The target is a GTP-binding protein from Robiginitomaculum sp., possibly a single domain of it.

Target sequence: MSHVQHELVQKFPEKKEQIHNLKMNDSHFARLFDEYHELNRRVHRIESRGTDRSDETMEDIKKQRIILLDELINILEK

Starting nanobody, numbered sequentially along the chain: QVKLEESGGGLVQAGRSLRLSCAASEHFYSFRAMGWFRQAPGKERESVAVISFASGETSYADSVKGRFTISRDNAKKTLYLQMNSLKPEDTAVYYCAAELIRSPGVLSWGQGTQVTVSS

Folding the sequences together gives this model.
């Protein structure tokens, strides 16, 4: 699936155990993780069908995804 | 630092409508969530309406469901609260709040705008 390649574990397979531990033990990481993956699903829907239920542009959604990913990476590199 | 500026409050008769605005200093893609909160005299601040930007999902306090609508204009960096069928119980200072993605768990607050609903 195209959105699977954007999953955090797929991007950082060597950090799989750390990602799992943070998802279970850090509520802020878990929330940002879920939101990052929701944005991945939204981008996939728009690229497949050309529509979304919000007034956001594809560019806005992709910018938010970049910011979420950057914050997840910052947490992982601590 | 995020700056939030509320406007649109005032004195209004019960049954009428007001629209509150909150202008943000940052683009909405920098936020995880934004919302409206209110505090009546002698009461604790309570959540009124919240939008989560990743999902676009909104939530409302039970006391305002069907009467209030949260919305936004991304290009203007402005959050709105449409308040219909106002009741004296809606009298409060209304606050805009936002959470940056880069500062999880930390809310930025506006100065508040007074809404007074007379019978």
């Amino acid at each position: 699936m195209s959105h699977v390649q954007h999953e955090l574990v797929q991007k950082f397979p060597e950090k799989k155990e750390q990602i799992h531990n943070l998802k279970m033990n850090d509520s802020h990481f878990a929330r940002l993780f879920d939101e990052y993956h929701e944005l991945n699903r939204r981008v996939h829907r728009i690229e497949s069908r050309g529509t979304d239920r919000s007034d956001e542009t594809m560019e806005d959604i992709k910018k938010q995804r970049i910011i979420l990913l950057d914050e997840l990476i910052n947490i992982l590199e601590k | 630092q995020v700056k939030l500026e509320e406007s649109g409050g005032g004195l209004v008769q019960a049954g009428r409508s007001l629209r509150l605005s909150c202008a943000a200093s940052e683009h909405f893609y920098s936020f995880r969530a934004m919302g409206w909160f209110r505090q009546a005299p002698g009461k604790e601040r309570e959540s009124v309406a919240v939008i989560s930007f990743a999902s676009g999902e909104t939530s409302y306090a039970d006391s305002v469901k069907g009467r209030f609508t949260i919305s936004r204009d991304n290009a203007k960096k402005t959050l709105y609260l449409q308040m219909n069928s106002l009741k004296p119980e809606d009298t409060a200072v209304y606050y805009c709040a936002a959470e940056l993605i880069r500062s999880p768990g930390v809310l930025s607050w506006g100065q508040g705008t007074q809404v007074t609903v007379s019978s």

All structures and changes in binding described here are computed predictions, not measurements.

## Trial 1: P104->E

The substitution P104->E, in the binder's CDR3, is predicted to be strongly deleterious relative to the starting design. The proline rests against target H28, whereas the glutamate variant cannot be placed reliably on the target. Exchanging a rigid, nonpolar ring for a flexible, charged side chain may cost both packing and loop shape. The starting design remains the current lead.

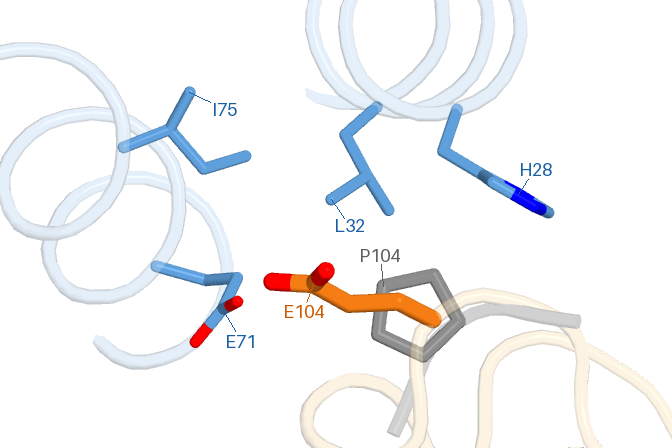
P104->E is overlaid on the earlier pose near target H28, L32 and E71, with the old side chain gray, the new one orange and target residues blue. The close-ups each come from a single predicted structure, whose polar contacts are dashed; the discussion ignores those that don't recur across predictions.

## Trial 2: F53->L

With F53->L in CDR2, predicted affinity falls sharply. Binder F53 forms a backbone hydrogen bond to target R42, and the variant has no dependable binding pose. Leucine offers the same backbone groups, so this contact does not explain the loss. F53 is retained.

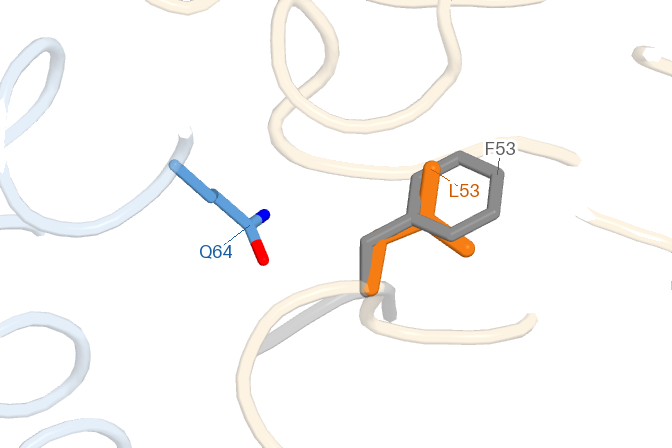
F53->L is shown beside target Q64.

## Trial 3: Y29->H

In CDR1, Y29->H is predicted to impair binding severely. The tyrosine lies against target D60, K63, Q64 and I67, where a broad ring can cover both the isoleucine and the carbon portions of polar side chains. The variant's position is uncertain, but the smaller, more polar histidine probably covers this surface less well. The current lead is unchanged.

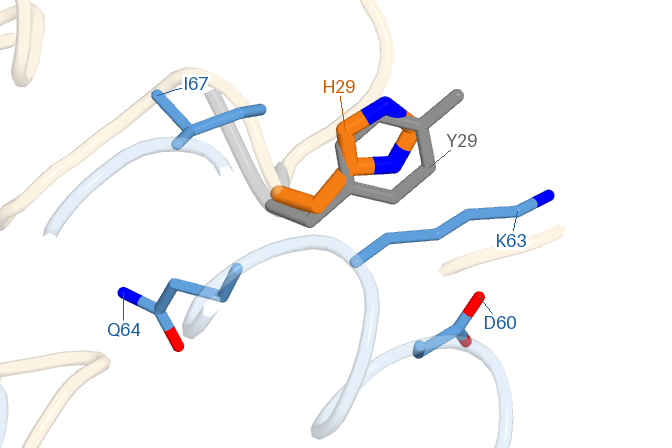
Y29->H is superimposed on the earlier pose with target D60, K63, Q64 and I67.

## Trial 4: S55->F

The CDR2 substitution S55->F is predicted to be beneficial. Serine only grazes target E38 and R42, while phenylalanine packs against D34, E35 and E38 on a target helix. Acidic residues carry methylene groups beneath their charged tips, and the gain plausibly comes from laying a ring across them. This variant becomes the current lead, and F55 is carried forward.

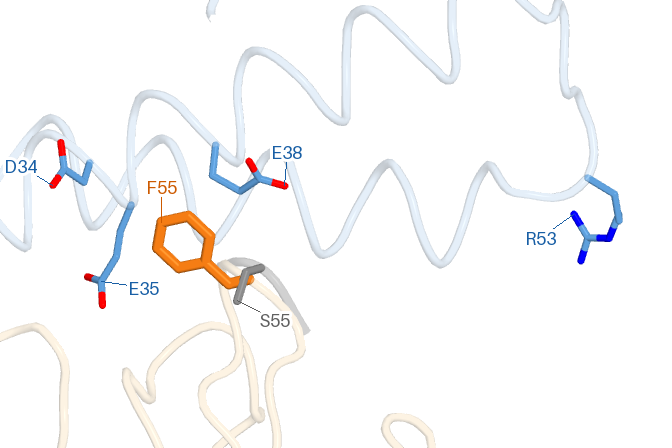
S55->F is shown with target D34, E35, E38 and R53.

## Trial 5: F55->G

At the same position, F55->G causes a large fall in predicted affinity. The ring that covers target D34, E35 and E38 is gone, and no reliable complex emerges. Glycine leaves nothing to pack in its place and may also make CDR2 more flexible. The current lead keeps F55.

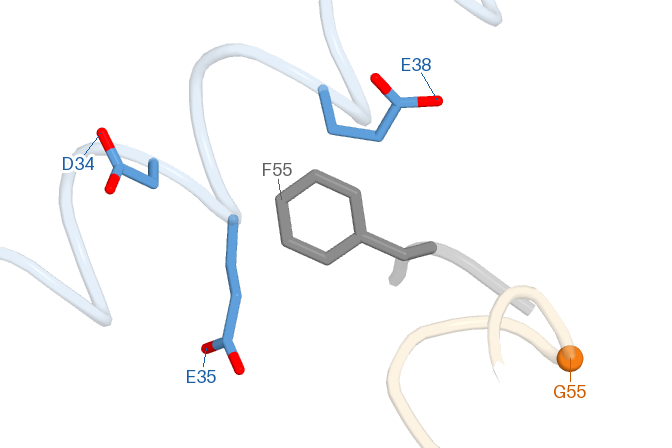
F55->G is overlaid on the earlier pose beside target D34, E35 and E38.

## Trial 6: Y29->R

Y29->R in CDR1 is predicted to be highly deleterious and is discarded. Arginine could in principle pair with target D60, but the variant has no well-defined pose to support that idea. Together with the histidine result, this suggests that the surface formed by target D60, K63, Q64 and I67 suits the broad tyrosine ring better than a smaller ring or a flexible cation.

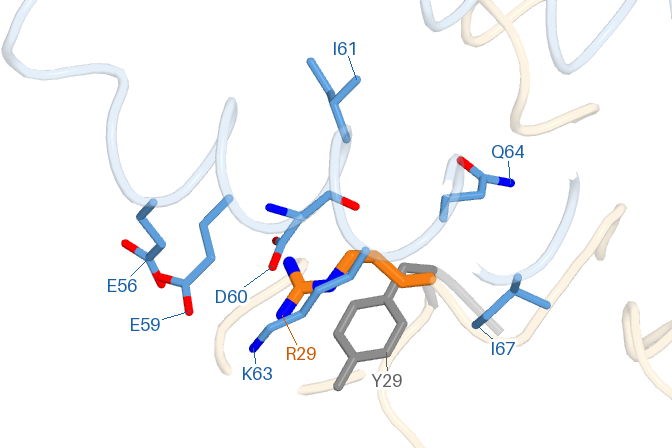
Y29->R is placed on the earlier pose among target residues including D60, K63, Q64 and I67.

## Trial 7: F53->Q

Predicted affinity falls steeply with F53->Q in CDR2, so phenylalanine stays. The variant cannot be positioned with confidence, and the original backbone hydrogen bond to target R42 again offers no explanation. Since aliphatic and polar replacements both fare badly, the aromatic ring may help hold the binder's own loop in shape.

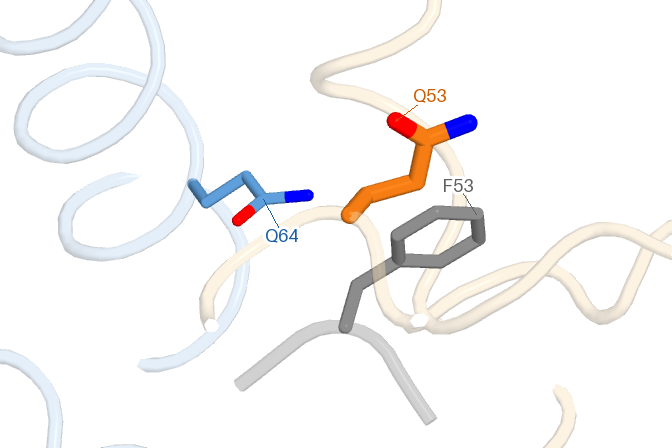
F53->Q is shown next to target Q64.

## Trial 8: A54->T

A54->T, also in CDR2, is predicted to impair binding greatly. Alanine packs against target E35 and L39 while its backbone hydrogen-bonds to R42. Threonine keeps the backbone bond and the E35 packing, adds a hydrogen bond to E35 and touches Q64, but loses L39.

The new hydrogen bond apparently does not repay the cost of fitting a branched, polar group here and giving up a hydrophobic contact. The current lead retains A54.

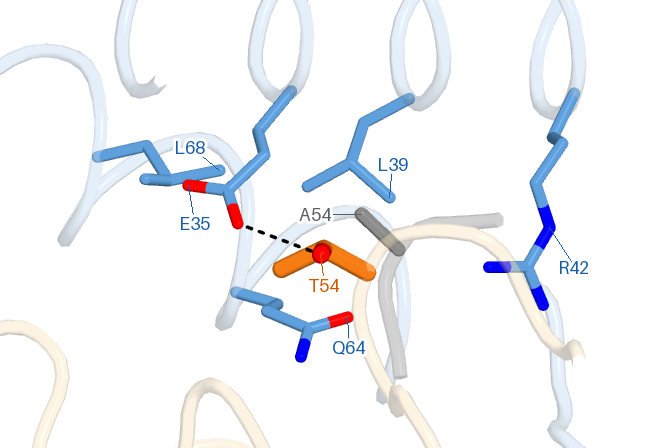
A54->T is shown with target E35, L39, R42, Q64 and L68.

## Trial 9: R102->W

In CDR3, R102->W is predicted to be strongly deleterious. The arginine of the current lead lies against target I67 and E71 and forms salt bridges with D70 and E71. Tryptophan yields no trustworthy pose. It removes the charge and introduces a bulky, rigid ring system that may fit poorly beside these carboxylates. The substitution is dropped.

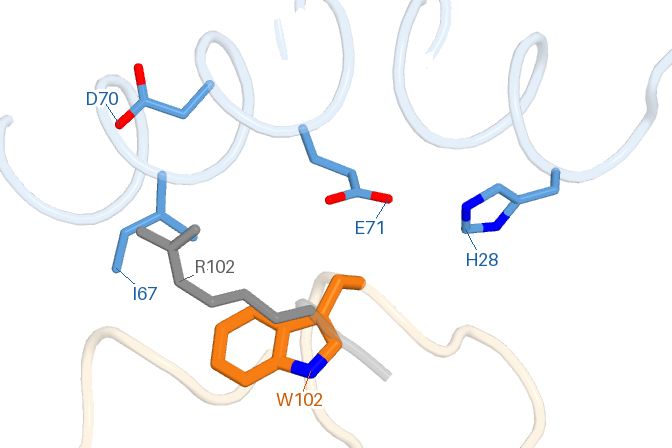
R102->W is shown with target H28, I67, D70 and E71.

## Trial 10: R102->N

R102->N also lowers predicted affinity by a wide margin and is not kept. A neutral amide cannot reproduce the salt bridges to target D70 and E71, and the variant's contacts are unresolved. Although asparagine can donate hydrogen bonds, it may lack the reach or surface to engage these acids while also packing against I67.

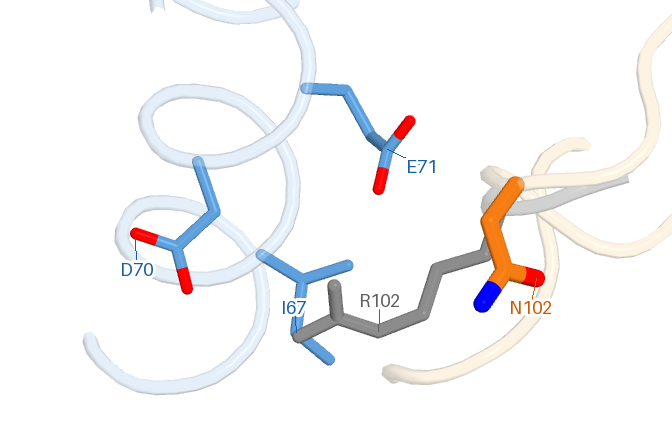
R102->N is overlaid on the earlier pose near target I67, D70 and E71.

## Trial 11: R102->H

R102->H is predicted to improve binding. The salt bridges give way to a hydrogen bond with target E71, and the histidine packs against I67, D70 and E71. Nearby, binder P104 gains a contact with target E71.

Salt bridges are therefore not essential at this position in the model. A compact, polar ring may combine packing and hydrogen bonding in a way that tryptophan and asparagine cannot, perhaps also letting CDR3 settle closer. The current lead now carries both F55 and H102.

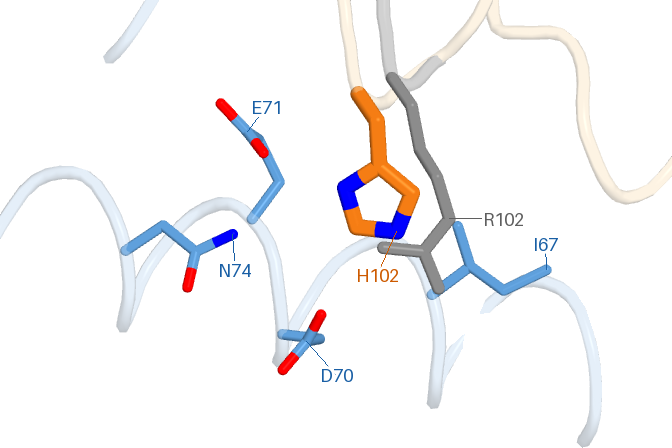
R102->H is shown with target I67, D70, E71 and N74.

## Trial 12: A54->R

The CDR2 substitution A54->R is predicted to be severely deleterious. Alanine fits against target E35 and L39, whereas the arginine variant has no reliable placement. Any attraction to E35 is probably outweighed by the difficulty of housing a long side chain here, and target R42 could repel the added charge. A54 stays.

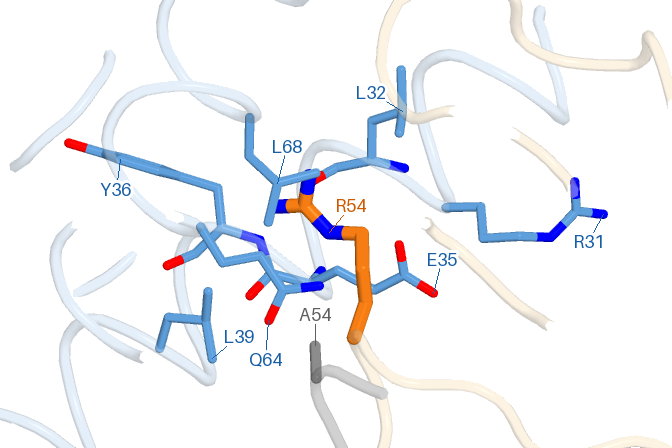
A54->R is superimposed on the earlier pose among target residues including L32, E35, Y36, L39 and L68.

## Trial 13: R32->Y

With R32->Y in CDR1, predicted affinity falls far below that of the current lead. Binder R32 packs against target R31, L32 and E35 and forms a salt bridge with E35, although it sits close to the positive charge of R31. Tyrosine would relieve that repulsion, but it gives no convincing complex. The salt bridge and the fit of the flexible arginine seem to matter more, and R32 is kept.

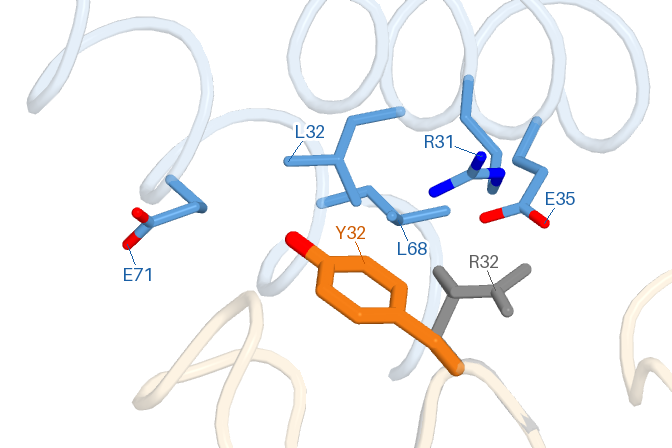
R32->Y is laid over the earlier pose with target R31, L32, E35, L68 and E71.

## Trial 14: G105->E

G105->E in CDR3 is predicted to impair binding. Glycine makes only glancing contact with target H28. Glutamate packs against that residue, but binder P104 loses its contact with target E71. A side chain at position 105 may shift the loop, gaining a local contact at a neighbor's expense. The current lead is unchanged.

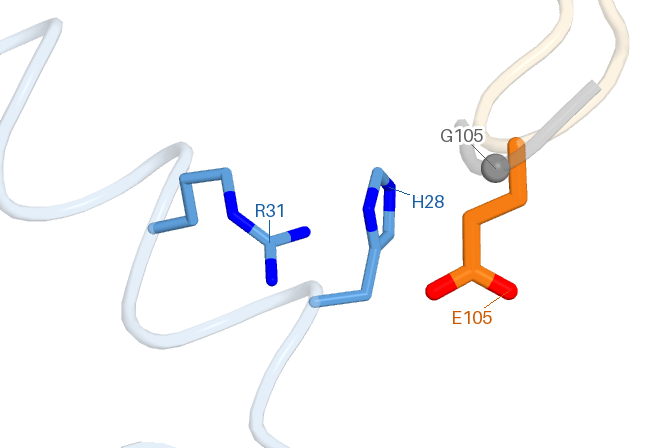
G105->E is shown beside target H28 and R31.

## Trial 15: G105->A

G105->A is likewise predicted to be deleterious and is set aside. Alanine rests against target H28, and the contact between binder P104 and target E71 again disappears. Because a methyl group reproduces the effect of glutamate, charge is unlikely to be the main cause. The loop more probably depends on glycine's small size or backbone freedom.

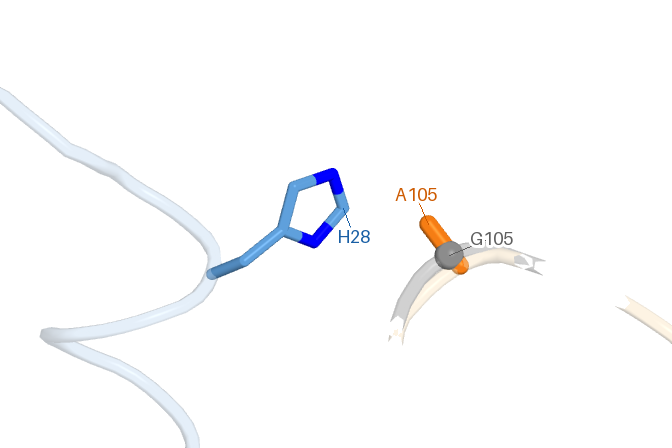
G105->A is shown next to target H28.

## Trial 16: A54->L

Predicted affinity drops sharply with A54->L in CDR2. Leucine might seem a natural partner for target L39, which alanine already touches, yet the variant cannot be placed with any certainty. Polar, charged and hydrophobic replacements all fare poorly here, and all are larger than alanine, which points to limited room beside target E35 and L39. Alanine is retained.

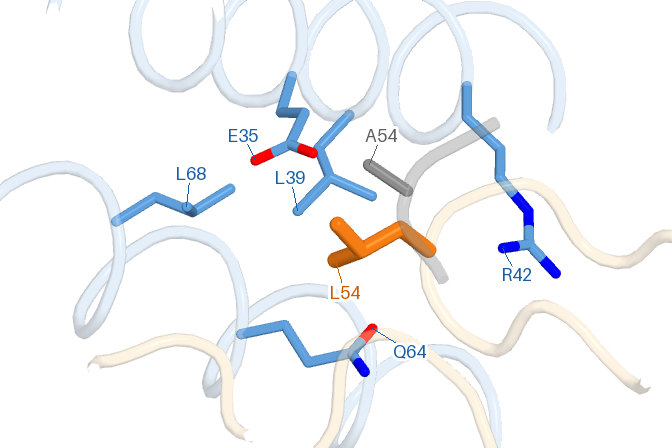
A54->L is shown with target E35, L39, R42, Q64 and L68.

## Trial 17: G105->L

In CDR3, G105->L is predicted to impair binding severely and is not adopted. Glycine just brushes target H28, and with leucine the binding pose becomes uncertain. The penalty exceeds those of alanine and glutamate, consistent with a position that prefers no side chain and accommodates a bulky, branched one especially poorly.

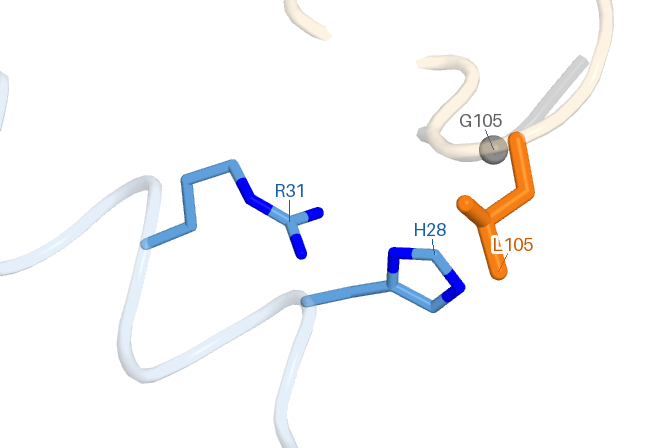
G105->L is overlaid on the earlier pose near target H28 and R31.

## The final design

The best design overall is the variant from trial 11, which combines S55->F and R102->H. Its modelled interface is confident, and it is predicted to bind far better than the starting nanobody.

Final sequence: QVKLEESGGGLVQAGRSLRLSCAASEHFYSFRAMGWFRQAPGKERESVAVISFAFGETSYADSVKGRFTISRDNAKKTLYLQMNSLKPEDTAVYYCAAELIHSPGVLSWGQGTQVTVSS

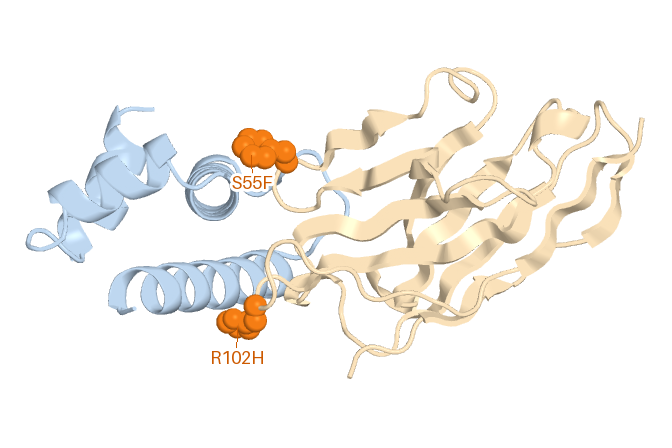
The final complex is shown with the target pale blue, the binder pale orange and the side chains from S55->F and R102->H as orange spheres.

The predictions favor a binder that packs closely against two helical stretches of this target. Along target R31 to R42, they favor an aromatic ring at binder position 55 to cover D34, E35 and E38, a small alanine at 54 against E35 and L39, and arginine at 32 to pair with E35. Phenylalanine is also preferred at binder position 53, although its contacts do not reveal why.

Along target D60 to E71, the preferred binder residues are tyrosine at 29 for broad packing and histidine at 102 for packing and a hydrogen bond to E71. Binder P104 lies against target H28, L32 and E71, and is best followed by glycine. The modelled interface also includes binder I101 against target Q64, I67, L68 and E71, the backbone of binder F31 hydrogen-bonded to target Q64, and framework R72 paired with target E56, though no trial tests these positions.

The predictions argue against enlarging binder A54 or G105, replacing the rings of Y29, F53, F55 or P104, exchanging R32 for tyrosine, or placing tryptophan or asparagine at 102. They favor added contacts that leave the surrounding packing intact.